Q: The target is a Trm112 family protein from the TACK group of archaea.

Target sequence: MKYPTVDIIACPTCKYYPLNLKVFRETKVRAPSVTRKPFCEIFCALHNKYVIELTHIDCEECLTHDIVWGILCCPNCKEYYPIILGVPIMYPPYLRQNLRIKALLNIFTRKFRLDLANILCNT

Starting nanobody, numbered sequentially along the chain: DVQLVESGGGLVQPGGSLRLSCAASGRTISDRPVGWFRQAPGKEREFVVAILGRDFKLDAVSLEGRFTISRDNAKNTVYLQINSLRPEDTAVYYCASEGDDPKGPVNGPDGYDYWGQGTLVTVSS

The predicted pose of the binder on its target:
């Protein structure tokens, strides 16, 4: 997942924007050319600020980051959405009864012991 | 490759505080989990605390929040603040960093591939 993904997503449960990003692991990758600066329109997840509040931007550096593990938290409804091997699991809780989704979530919780993930998003 | 060097260990009195440092060289460690472990004489290495991302921590419940991890990404350094020191805290403290293909949980030694040499903390009885 790229940091600019936060600019274009809202909470799938309550539609709140922007989500709070918590990065646990990332890797460095070759980035595409940046065609515009600022690259994001509304929210810069790299700096955790709205684009209009930024005094410094480095979108070339930003796009070299690839988020492997992390969590997206909704500050309104307190729901969480894990990022698993670069893929954000954007399913509200009532859709998580699927065995494949449960298996993915179990991989995440065993690795990070985040069976208390709602507590992390409340802080 | 990553080299980790712990420092700040020493002899302290019960109730005192100590700050350990883990300086990384060779590559940055700010993009991955970093953990602190300890090993008392005759015991197995035990998990103390890990930092996930900038400021998220996972600590061992048995340590009652006396151990605080932080990181300074500009210095490529991770810190362990130990408060209200007790004689049972006497151990060698190890800093550890995730490798490129981590295979274990972040609260266990199998989650980490790079280890420092350790720094001794002795709490007088």

A: All structures and binding effects discussed here are computed, not measured.

Q: The binder's G53, in CDR2, grazes target V23 and F24. What does G53I do to the strength of the complex?

A: It is predicted to weaken it greatly. No reliable binding arrangement emerges, perhaps because a branched side chain has no room here.

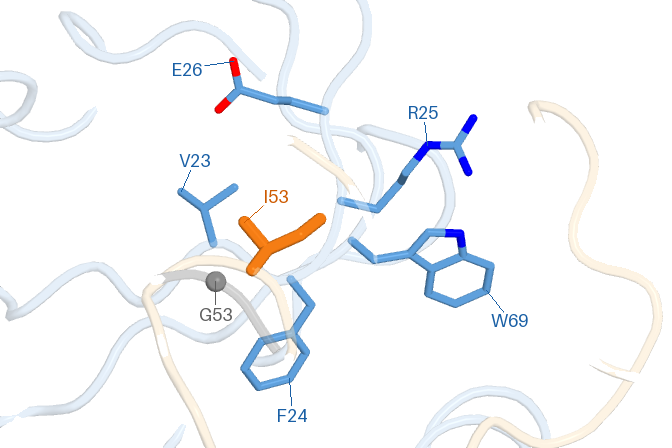
G53I overlaid on the earlier pose near target V23, F24, R25, E26 and W69, with the old side chain gray, the new one orange and target residues blue. In every panel, a dashed line is a polar contact in that particular model; the text counts only contacts that most of the models share.

Q: Binder D31, in CDR1, shares a backbone hydrogen bond with target E26. In CDR3, E98 forms salt bridges with target R25 and K111, and D100 brushes R25. How does a mutant with D31E, E98G and D100E compare with the starting design?

A: Its predicted affinity falls far short, and its placement is uncertain. Losing the salt bridges is a plausible cause, but the changes cannot be separated.

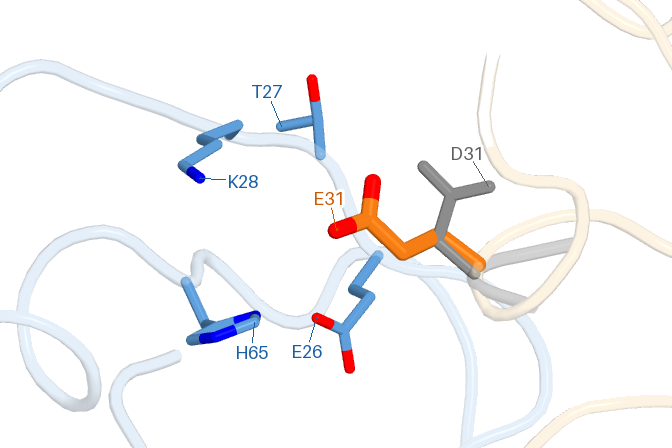
D31E overlaid on the earlier pose, with target E26, T27, K28 and H65.

Q: In CDR3, the backbone of G99 hydrogen-bonds to target R25. Up, down or flat: binding after G99L?

A: Far down, in the prediction, with no dependable pose. The loop may need glycine's small size or flexibility.

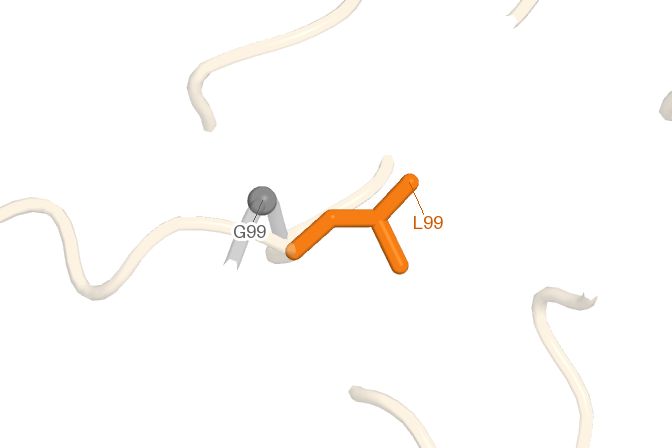
G99L, with no target residue close enough to be drawn.

Q: In CDR1, R32 lies against target R25, positive beside positive. Does R32E favour binding or disfavour it?

A: The prediction strongly disfavours it and gives no trustworthy complex. Opposite charges should attract, so charge alone does not explain this.

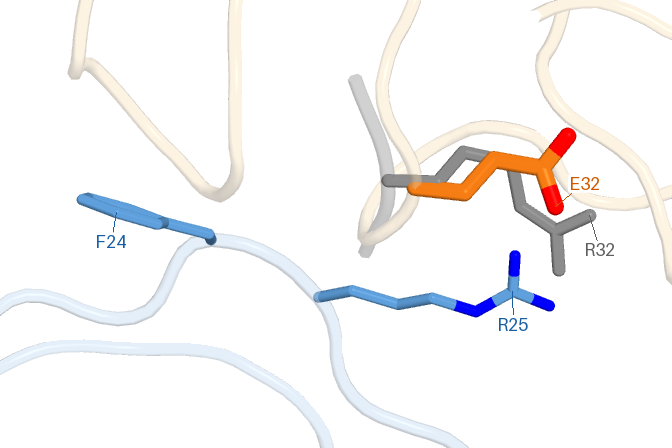
R32E, with target F24 and R25.

Q: G104, in CDR3, lightly touches target K111. What consequence does G104I have?

A: Predicted binding becomes much weaker, and the binder finds no clear position. A bulky residue may distort the loop.

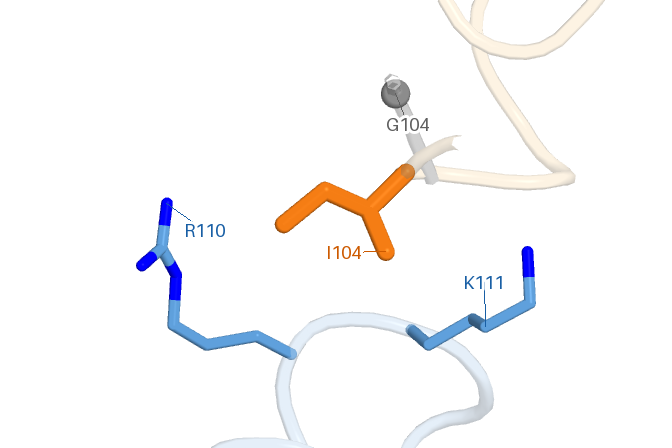
G104I, with target R110 and K111.

Q: P102, also in CDR3, only skims target R25 and K111. Would P102I make the binder worse or better?

A: Better, by prediction, and this mutant becomes the current lead. I102 rests against target V68 and L85 and makes backbone hydrogen bonds to W69 and K111, while binder G104 gains one to K111. Replacing proline probably frees the backbone to bond while bringing a nonpolar side chain to a nonpolar patch.

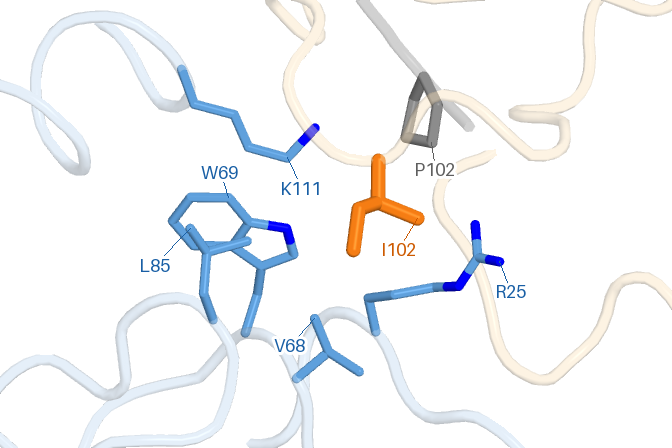
P102I, with target R25, V68, W69, L85 and K111.

Q: With I102 in place, binder D31 keeps its backbone bond to target E26. What does D31L do to the complex?

A: It is predicted to weaken it. Yet L31 retains that bond and contacts target E26, T27 and K28, and binder G53 gains a backbone bond to F24. The contacts do not explain the loss.

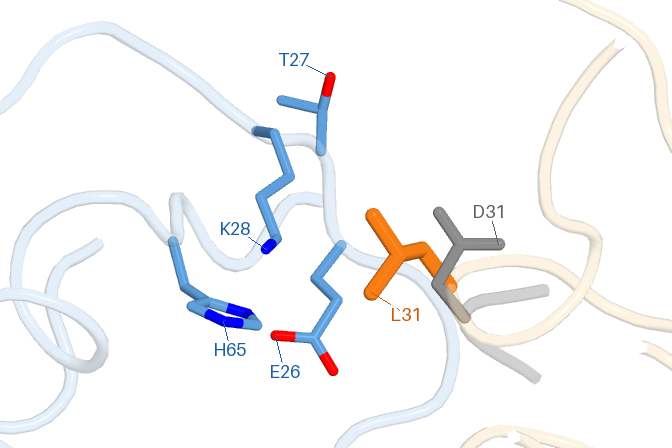
D31L, with target E26, T27, K28 and H65.

Q: Binder P33, in CDR1, sits against target R25; I102 meets V68, L85, W69 and K111; and P105, in CDR3, grazes R110 and K111. How does combining P33I, I102F and P105V compare with the current lead?

A: It falls far short in predicted affinity, with no convincing pose. Removing two prolines may loosen the loops, or phenylalanine may fit poorly; no single change can be blamed.

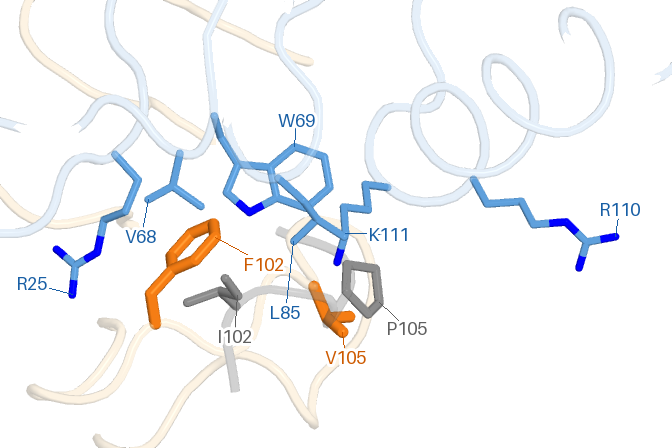
I102F and P105V, with target R25, V68, W69, L85, R110 and K111.

Q: Binder R32 still lies beside the like-charged target R25. Up, down or flat after R32Q?

A: Down, as modelled. Q32 still touches R25, and I102 gains contact with target W69. Binder R27 now comes near R25, so the repulsion may simply have moved.

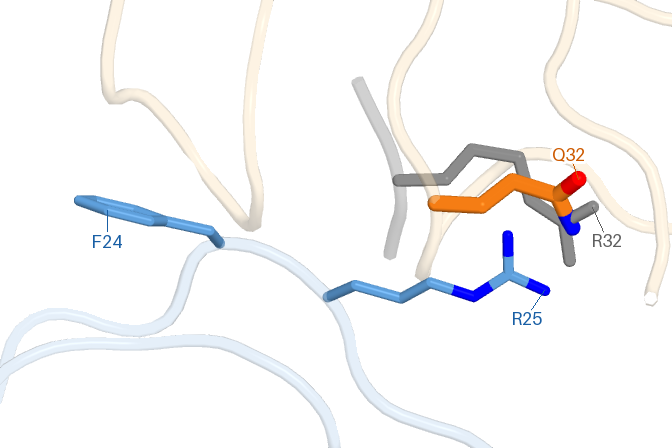
R32Q, with target F24 and R25.

Q: Does R32K, which keeps the positive charge next to target R25, favour binding or disfavour it?

A: It is predicted to disfavour it heavily, leaving the pose unresolved. Positive charge alone apparently cannot stand in for arginine.

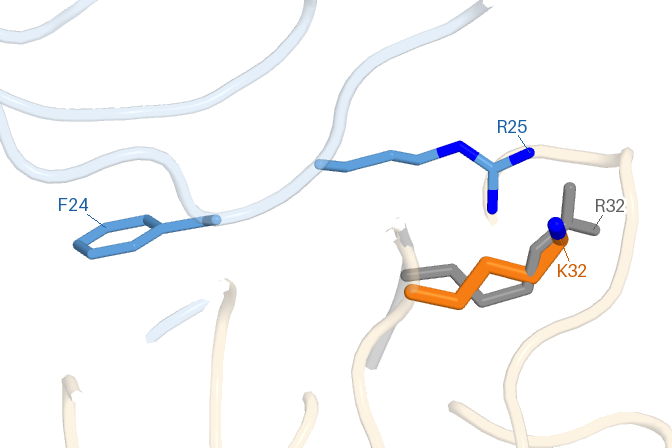
R32K, with target F24 and R25.

Q: In the current lead, the backbone of G104 bonds to target K111. What consequence does G104V have?

A: Predicted binding becomes weaker. V104 leans on K111, but the hydrogen bond passes to binder K103. Together with the isoleucine result, this suggests that branched side chains disturb this part of the loop.

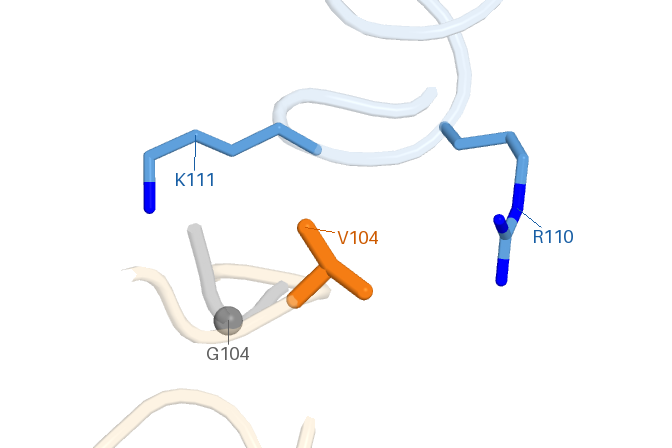
G104V, with target R110 and K111.

Q: Would R32Y, replacing the arginine against target R25 with an aromatic ring, make the binder worse or better?

A: Much worse, by prediction, with no credible pose. Acidic, neutral, basic and aromatic replacements have each lost ground alone, so arginine's shape may support CDR1 in these backgrounds.

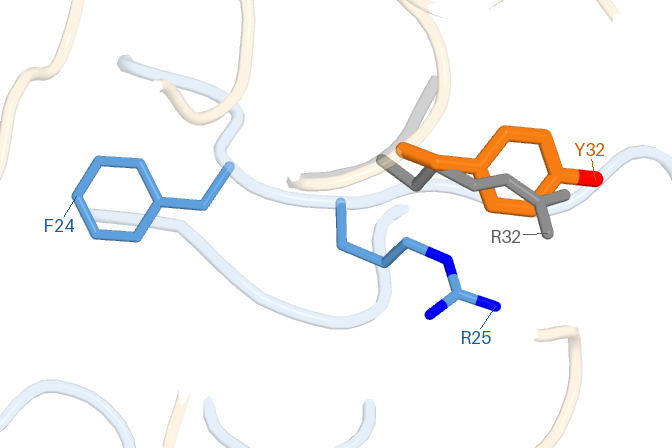
R32Y, with target F24 and R25.

Q: Binder G99 has its backbone bond to target R25. What does G99D do to the complex?

A: It is predicted to weaken it greatly. That bond survives and binder D101 gains a salt bridge to R25, but G104 loses its bond to target K111. As with leucine, adding a side chain may reshape CDR3.

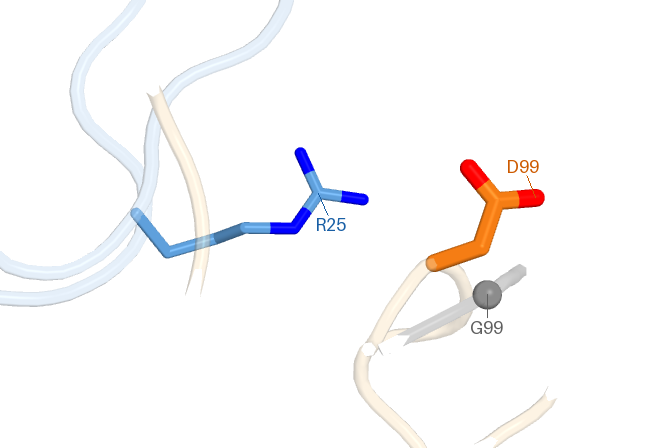
G99D, with target R25.

Q: K103, in CDR3, lies against target L85. How does the K103F mutant compare with the current lead?

A: It outperforms it in predicted affinity and takes over as the current lead. F103 stays against L85, I102 loses that contact, and binder F56 reaches target L114. An aromatic ring probably suits the leucine better than a charged lysine does.

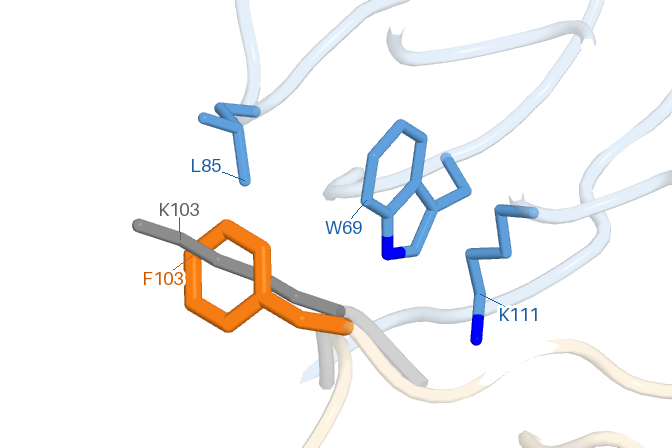
K103F, with target W69, L85 and K111.

Q: Binder D31 bonds to target E26, R32 adjoins R25, and F56, in CDR2, touches L114 and L120. Up, down or flat with D31L, R32E and F56I together?

A: Up, in the prediction, so all three join the current lead. L31 keeps the backbone bond and contacts target E26, T27 and K28. E32 lies against R25, and I56 meets K22, F24 and L120. Binder G53 gains a backbone bond to F24 and L58 touches target R113, although binder R27 approaches R25.

D31L and R32E each lost ground alone in earlier backgrounds, and F56I has no separate test. The loops may settle differently together, but no one change earns the credit.

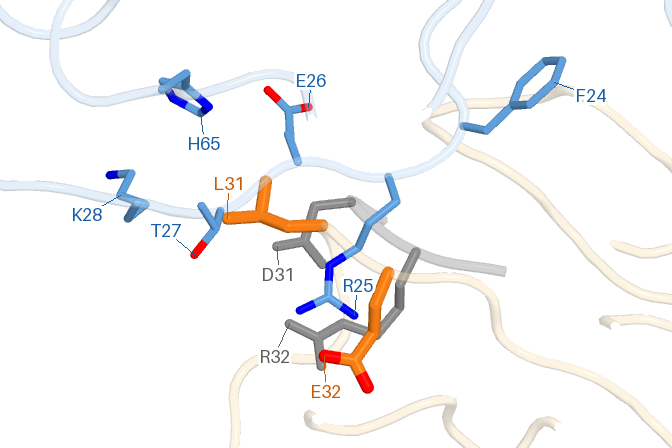
D31L and R32E, with target F24, R25, E26, T27, K28 and H65.

Q: Binder P33 still rests against target R25. Does P33Q favour binding or disfavour it?

A: The prediction disfavours it. Q33 hydrogen-bonds to target K111 and E32 gains a salt bridge to R25, but I102 loses contact with L85, which it had regained in the current lead. Proline's rigidity may be worth more than the new polar contacts.

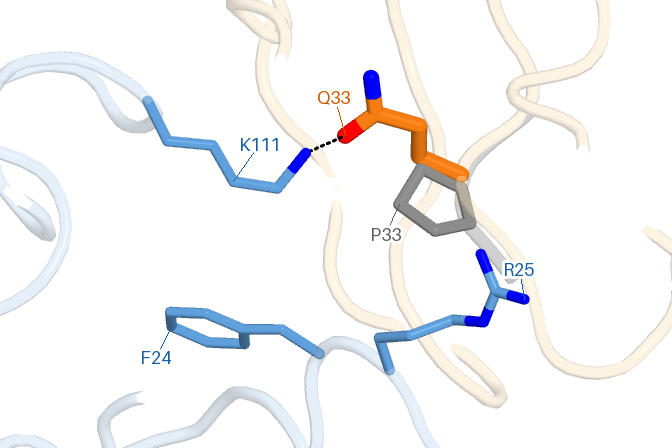
P33Q, with target F24, R25 and K111.

Q: Which design comes out best overall?

A: The one carrying D31L, R32E, F56I, P102I and K103F. It is predicted to bind far better than the start, with a confidently modelled interface.

Final sequence: DVQLVESGGGLVQPGGSLRLSCAASGRTISLEPVGWFRQAPGKEREFVVAILGRDIKLDAVSLEGRFTISRDNAKNTVYLQINSLRPEDTAVYYCASEGDDIFGPVNGPDGYDYWGQGTLVTVSS

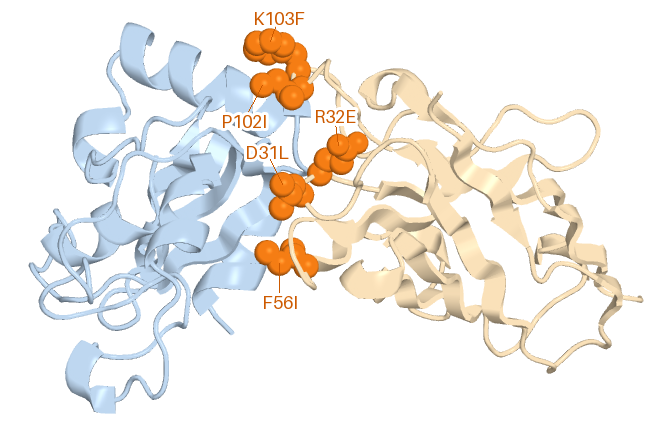
The final complex, with the target pale blue, the binder pale orange and side chains that differ from the start as orange spheres.

Q: What does this target want from a binder?

A: The predictions favour backbone hydrogen bonds supported by nonpolar contact. Binder L31 and G53 pair with the target strand at E26 and F24, G99 bonds to R25, and I102, G104 and V106 bond to K111. Hydrophobic side chains at binder 102 and 103 suit the patch around target L85, while L52 and I56 cover F24. Acidic residues meet the target's positive charges: binder E98 pairs with R25 and K111, and D59 with R113.

They also favour keeping glycine at binder 53, 99 and 104 and proline at 33. Avoid bulk at those glycines, and avoid changing 31 or 32 alone, since L31 and E32 come out ahead only together with I56 in the F103 background. An extra salt bridge or contact does not by itself improve predicted binding.